# A nanobody interface on Ribonuclease 3

The surface covered by this nanobody lies toward the N-terminal end of Ribonuclease 3 from Verrucomicrobiota. It is a patch of helices and connecting loops, where leucine, proline and phenylalanine side chains sit beside charged and polar groups. The structures and binding effects described here, however plausible, come from computation and have not been measured.

Target sequence: MHPLEERIGYKFRNPLLLAEALTHPSLGHETQQRHFDNQRLEFLGDAILQLVITEYLFGHFGDQPEGQLTKLRSRLVSRDALKAHAAALDLGQFLLMGRGEEASGGRARISTLADAFEAVIGAIYLDGGLEKTRRFILAQAQQDLAQLAEEPVDINPKGHLQELLQSISPRSPVYEVLSQTGPEHDKRFVVQAVWEGIVLGKGYGRSKKQAETAAAEEAMELKRWKKAKRAVSPRDESVRKTDKIDRKKKSKS

Starting nanobody sequence: QVQLVESVGGLVQPGDSLRLSCAASGPTFKYVIWAWFRQVPGKEREFVSHISWDGSTDYADSVEGRFTISRDSAKRTVYLQMNTLAPEDTAAYYCAAIYYEETSRGYFLLGYSWGQGTLVTVSS

Computed backbone of the complex, before any changes:
């Protein structure tokens, strides 16, 4: 059994599918088999990965709106996430690549590792079908999925941002459209959230509402108002007065 | 580079048998998986059978029980015995070899080669 098969928990019936999934395009300049690199398998694997992750989120996060599910999916299938899965499988050491690509550090490159991980997904799918591929994908994503289940969910980030900022100042954030492009039936919006002259975050969407929500989400992540308020005094006087009052009571007593 | 050359195929009648061979030349490797594939024009290449260095074999469902893969390590040759041929078996047949190196961590993939293909036609 190939050592990678033990790591992925799948034994290939067609051994060339695994070999092709492990073949970087750079090898084509150095062999007679230029048409059997991992690019087509990566193309297929990307679709299968999207399907499996989308199914999982739909079934396990059923109380969340579509915009939040899209955000979670993007994190789970990001290039960095896929590279991390490839690294956990030690996939880089099994890759076939051209000598120049190897010399330039290709075995550790994010794009190379992420592409190879998707190619392995495509290979398992062609060899063993969707159910075996689903098991592989979910096993690799298990820790990421568990972490998402424990994270708080903000389904009203505009409202929450407004409440938070109003605890600091009576002024509310305003949302400004930076650009609006595309035809009338497929418009794209870029919006920024601004509060007291500070750009708190930017967002993208297919409607103003979606873009504003995304801008509020980024603002909640970046917390740029804390930087401005930190210059005023991070430890307010009420906390220090409470400590001093306790000390004065104790000493008079 | 390992080079693979298939035997000449042929034109046969339904129910006939045919034996293909594939001989390797060039560098030798201790750990090789030999495989046969076939391709009907306009369709994707499909897996037929493989034999691993430990002698274990596997077959596509469409050929299991009718086809037998074997090898002669001394001659560096792999064979495909095709029995009870039907018009559906008409295709270009390719052999392939996948090479490994033994390491402390198991078997490391070194590369693979394809043959040029040979046509087998089963008349309808």
């Amino acid at each position: 059994m190939h050592p990678l098969e033990e790591r992925i928990g799948y034994k290939f019936r067609n051994p060339l599918l695994l070999a092709e999934a492990l073949t970087h395009p750079s090898l084509g300049h150095e062999t007679q088999q230029r048409h059997f690199d991992n690019q087509r398998l990566e193309f297929l694997g990307d679709a299968i990965l999207q399907l499996v992750i989308t199914e999982y989120l739909f079934g396990h996060f059923g109380d969340q709106p579509e915009g939040q599910l899209t955000k979670l999916r993007s994190r789970l299938v990001s290039r960095d996430a896929l590279k991390a899965h490839a690294a956990a499988l030690d996939l880089g050491q099994f890759l076939l690549m051209g000598r120049g690509e190897e010399a330039s550090g290709g075995r550790a490159r994010i794009s190379t590792l992420a592409d190879a991980f998707e190619a392995v997904i495509g290979a398992i799918y062609l060899d063993g079908g969707l159910e075996k591929t689903r098991r592989f994908i979910l096993a690799q994503a298990q820790q990421d999925l568990a972490q998402l289940a424990e994270e708080p969910v903000d389904i009203n980030p505009k409202g929450h941002l407004q409440e938070l900022l109003q605890s600091i100042s009576p002024r509310s954030p305003v949302y400004e459209v930076l650009s609006q492009t595309g035809p009338e039936h497929d418009k794209r919006f870029v919006v920024q959230a601004v509060w007291e002259g500070i750009v708190l975050g930017k967002g993208y969407g297919r409607s103003k509402k979606q873009a504003e929500t995304a801008a509020a989400e980024e603002a909640m992540e970046l917390k740029r108002w804390k930087k401005a308020k930190r210059a005023v005094s991070p430890r307010d006087e009420s906390v220090r007065k409470t400590d001093k009052i306790d000390r004065k009571k104790k000493s008079k007593s | 580079q390992v080079q693979l050359v298939e035997s000449v195929g042929g034109l046969v009648q339904p129910g006939d048998s045919l034996r293909l061979s594939c001989a390797a030349s060039g560098p030798t490797f201790k750990y090789v998986i030999w495989a046969w594939f076939r391709q009907v024009p306009g369709k994707e290449r499909e897996f037929v059978s493989h034999i691993s260095w430990d002698g274990s074999t596997d077959y596509a469902d469409s050929v299991e029980g009718r086809f037998t893969i074997s090898r002669d390590s001394a001659k560096r040759t792999v064979y495909l015995q095709m029995n009870t041929l039907a018009p559906e078996d008409t295709a270009a047949y390719y052999c392939a070899a996948i090479y490994y190196e033994e390491t402390s961590r198991g078997y490391f993939l070194l590369g693979y080669s394809w043959g040029q293909g040979t046509l087998v036609t089963v008349s309808s």

Residues are numbered sequentially along each chain, not by an antibody convention. Each design adds an edit to the working design, the best obtained so far, and is compared with it.

## Contacts from the three binding loops

For the F108Y variant, in CDR3, the predicted binding affinity holds steady. The binder's F108 rests against the target's Q93 and F94. Tyrosine keeps these contacts, and its hydroxyl allows a hydrogen bond to the target's R107. The new bond brings no evident gain, perhaps because water serves these groups equally well, and the edit is not kept.

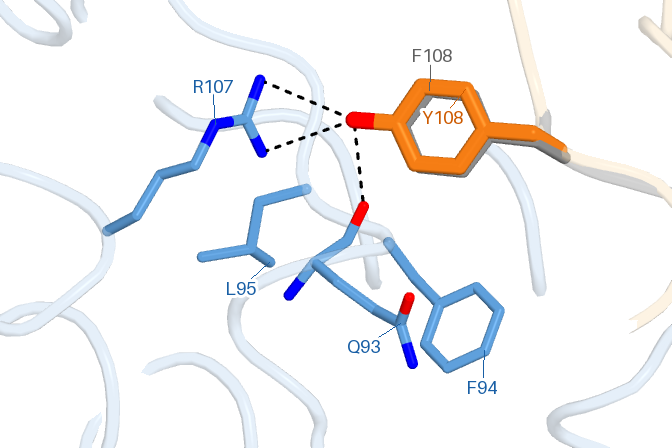
The F108Y edit beside the target's Q93, F94, L95 and R107, with the old side chain in gray, the new one in orange and target residues in blue. Each close-up shows one of several predicted models, with close polar atoms joined by dashes; the discussion ignores those that don't recur across predictions.

In the Y59G variant, in CDR2, the binder's modelled hold on the target is essentially unchanged. Y59 forms a hydrogen bond to the target's R13 through its backbone, and glycine does the same. The ring therefore seems to contribute little to the interface. The working design retains Y59.

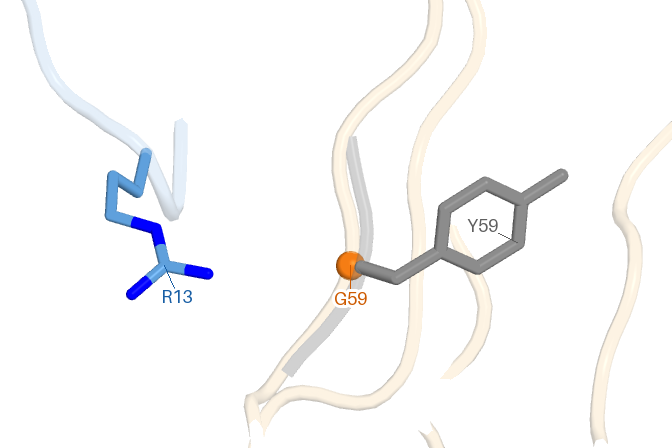
The Y59G edit beside the target's R13.

The CDR1 edit I33Y is predicted to reduce affinity. The binder's I33 lies against the target's P15, a nonpolar pairing, whereas the tyrosine variant cannot be placed reliably on the target. A long aromatic side chain may not fit where the compact isoleucine does, although there is no dependable structure to confirm this. The edit is discarded.

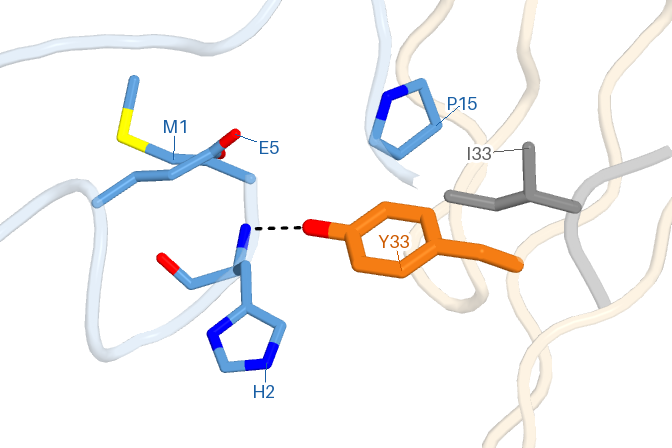
The I33Y edit with the target's M1, H2, E5 and P15.

For the F108S variant, back in CDR3, the computed affinity improves greatly. Serine gives up the ring's contacts with the target's Q93 and F94 and forms a hydrogen bond to the backbone of Q93. Elsewhere, the binder's D58 closes against the target's R13 and its R105 against Q93, while a salt bridge from the framework's E44 to the target's R40 disappears. Since phenylalanine and tyrosine fare alike, a plausible reading is that a small polar residue lets the loop settle in a way neither ring permits. F108S enters the working design.

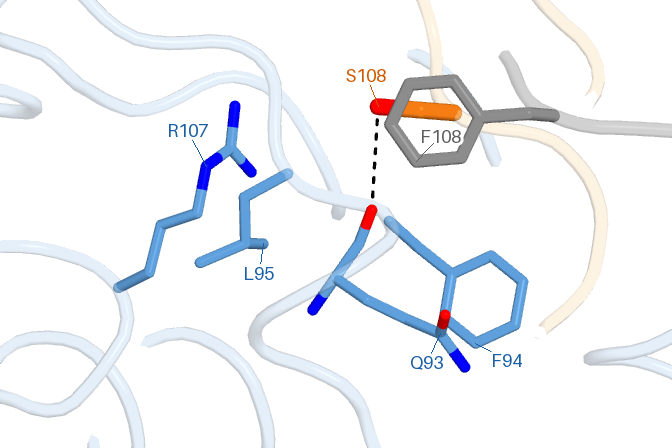
The F108S edit beside the target's Q93, F94, L95 and R107.

## Along CDR3

In the I98T variant, the binder's predicted hold is much weaker. I98, at the start of CDR3, touches the target's P15 and L16, and with threonine no trustworthy binding arrangement emerges. Threonine is branched like isoleucine but smaller and partly polar, so it probably covers this hydrophobic spot poorly. I98 stays.

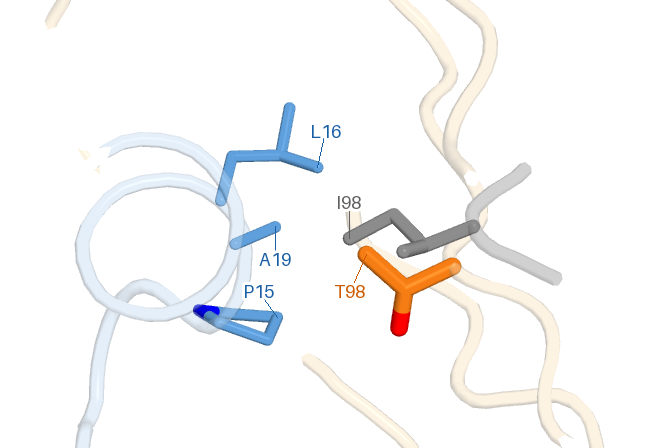
The I98T edit with the target's P15, L16 and A19.

R105G is computed to be an affinity-reducing edit. In the working design, the binder's R105 lies along the target's D90 and Q93, forms a salt bridge with D90, and makes a backbone hydrogen bond to the target's R7. Glycine preserves only the backbone bond. The lost side-chain contacts are a likely cause, possibly together with greater loop flexibility, and the edit is dropped.

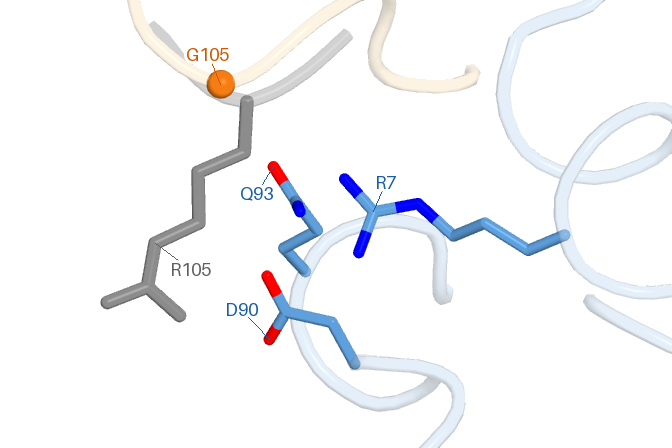
The R105G edit among the target's R7, D90 and Q93.

For the Y112R variant, the modelled affinity stays about level. The binder's Y112, late in CDR3, contacts the target's L16 and F36 at this stage. Arginine reaches only F36, presumably using its long aliphatic stem. Losing L16 carries no apparent cost here, but the edit offers no advantage and is not adopted.

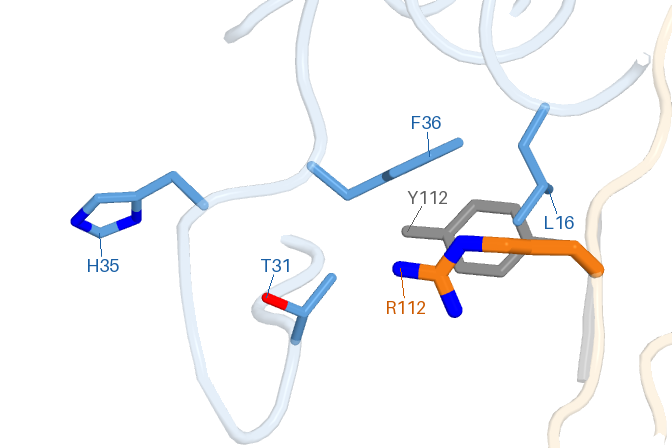
The Y112R edit with the target's L16, T31, H35 and F36.

In the Y112E variant, the expected hold on the target is about the same. Glutamate likewise keeps the contact with the target's F36 and loses L16. That opposite charges behave alike suggests that charge at this position matters little in the current working design, which keeps Y112.

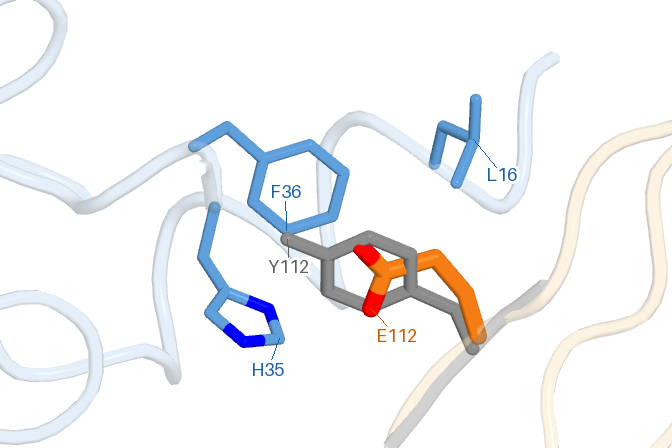
The Y112E edit with the target's L16, H35 and F36.

## Around the target's P15 and N-terminus

The CDR2 edit H50F is predicted to lower affinity sharply. The binder's H50 nestles against the target's R13 and P15 and forms a hydrogen bond to the backbone of R13. The phenylalanine variant has no convincing position on the target. Its ring is somewhat larger and cannot make that bond, so it may both crowd the site and leave a backbone group without a partner. The edit is rejected.

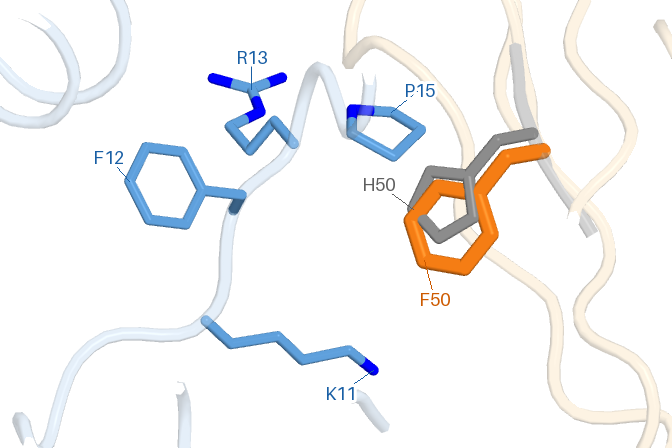
The H50F edit with the target's K11, F12, R13 and P15.

For the I98W variant, the computed affinity declines steeply. In place of isoleucine's contacts with the target's P15 and L16, there is again no reliable model of the complex. Tryptophan is amply hydrophobic but far bulkier. Together with the threonine result, this suggests that the CDR3 position needs both nonpolar character and a close match in size. I98 remains.

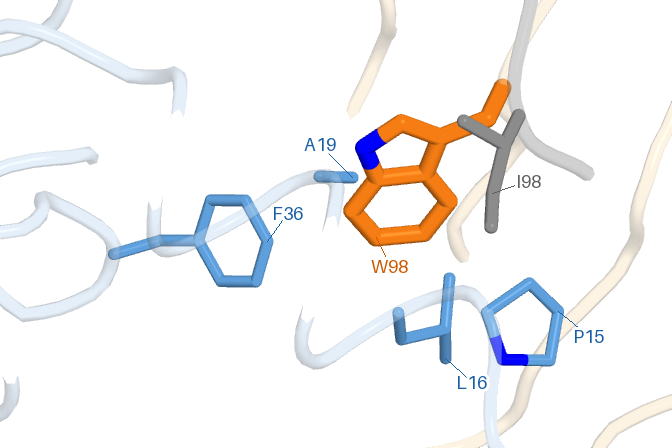
The I98W edit with the target's P15, L16, A19 and F36.

In the Y107W variant, in CDR3, the binder's modelled hold is stronger. Y107 touches the target's P3, while the broader tryptophan ring spans H2 as well. A hydrogen bond also appears between the backbones of the binder's L109 and the target's F94. The larger ring probably covers the target's N-terminus more fully and may help position the neighbouring stretch of loop. Y107W joins F108S in the working design.

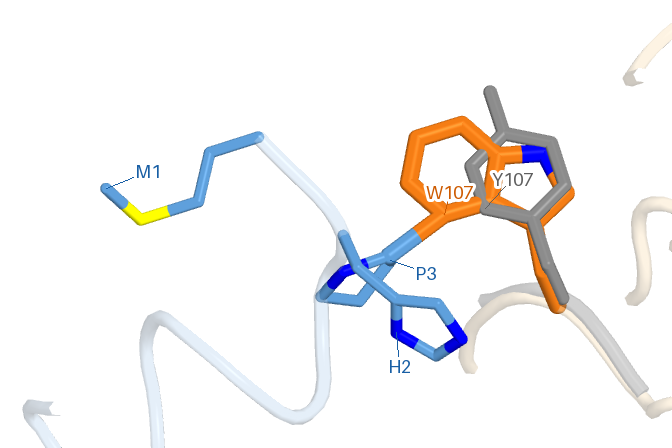
The Y107W edit beside the target's M1, H2 and P3.

## The target's F36 and R13

Y112R, now made with W107 present, is predicted to reduce affinity. In this working design, Y112 contacts the target's L16, A19 and F36 and forms a hydrogen bond to the backbone of F36. Arginine retains only the packing against F36. Hydrogen bonds from the binder's D54, S108 and L109 to the target's backbone at M1, Q93 and F94, respectively, also vanish. An edit that was neutral earlier thus seems costly once there are more contacts to disturb, and it is set aside.

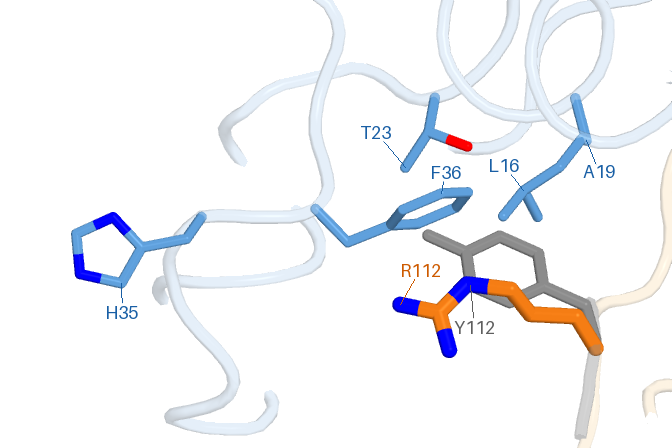
The Y112R edit with the target's L16, A19, T23, H35 and F36.

For the D58T variant, in CDR2, the expected affinity falls markedly. The binder's D58 both touches the target's R13 and forms a salt bridge with it. Uncharged threonine keeps the contact but not the bridge. Farther away, the binder's W107 loses the target's H2, and L109 loses both L22 and its backbone bond to F94. The charge pair may therefore help orient the whole nanobody. D58 is retained.

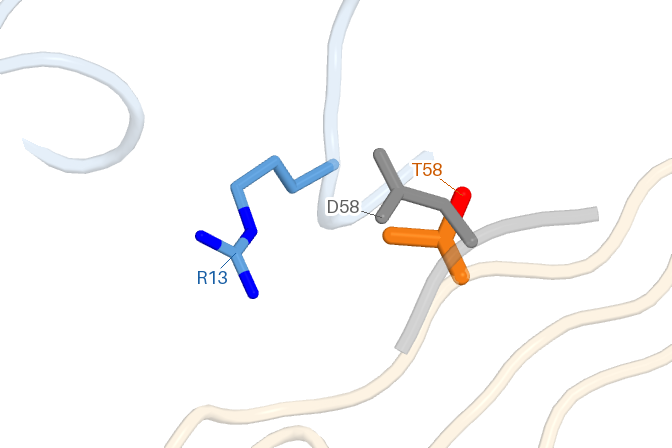
The D58T edit beside the target's R13.

In the Y112V variant, the binder's predicted hold is stronger. Valine stays against the target's L16 and F36, but gives up tyrosine's contact with A19 and its hydrogen bond to the F36 backbone. The bond from the binder's S108 to the target's Q93 is also lost. These losses do not explain the gain. One possibility is that a compact nonpolar side chain fits beside L16 and F36 more easily than tyrosine, while keeping the L16 contact that arginine and glutamate lack. The edit is carried forward.

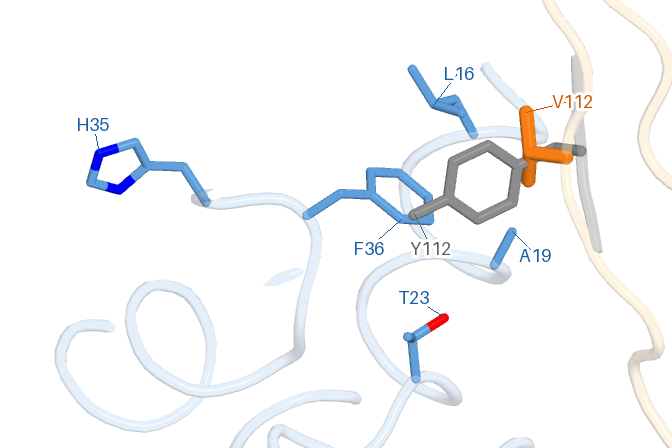
The Y112V edit with the target's L16, A19, T23, H35 and F36.

## What the target asks of a binder

The best design combines Y107W, F108S and Y112V. Its predicted binding is far better than that of the starting nanobody, and its interface is modelled with confidence.

Final nanobody sequence: QVQLVESVGGLVQPGDSLRLSCAASGPTFKYVIWAWFRQVPGKEREFVSHISWDGSTDYADSVEGRFTISRDSAKRTVYLQMNTLAPEDTAAYYCAAIYYEETSRGWSLLGVSWGQGTLVTVSS

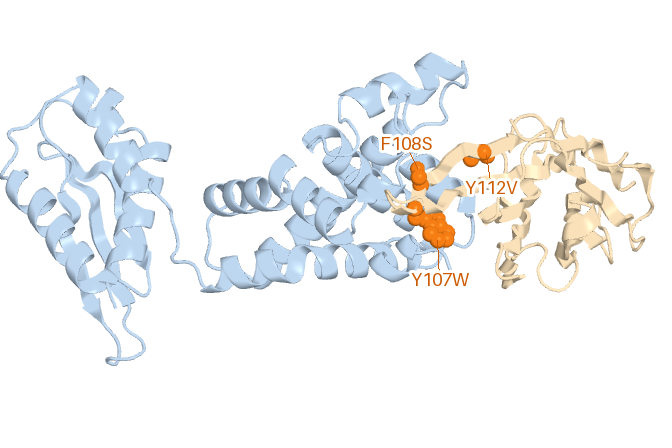
The whole final complex, with the target in pale blue, the binder in pale orange and the side chains that differ from the start as orange spheres.

The predictions favor closely fitted nonpolar cover for the target's P15 and L16, supplied by the binder's I33 and I98. Framework residues F37, F47 and W114 also contribute contacts there, though they are not tested by edits. Around the target's R13, the favored partners are a hydrogen-bonding histidine at binder position 50 and a negative charge at 58, while the side chain at 59 appears dispensable.

In CDR3, the predictions favor a broad aromatic ring at 107, which ends up against the target's P3 and F94. They favor a small polar residue at 108, whose hydrogen bond in the final model goes to the backbone of the target's L95, and a compact hydrophobic one at 112, beside L16 and F36. Arginine is preferred to glycine at 105, although its salt bridge is absent from the final model.

The computed results argue against bulky rings at binder positions 33 and 98, a smaller polar residue at 98, phenylalanine at 50, loss of the charge at 58, and arginine at 112 once W107 is in place.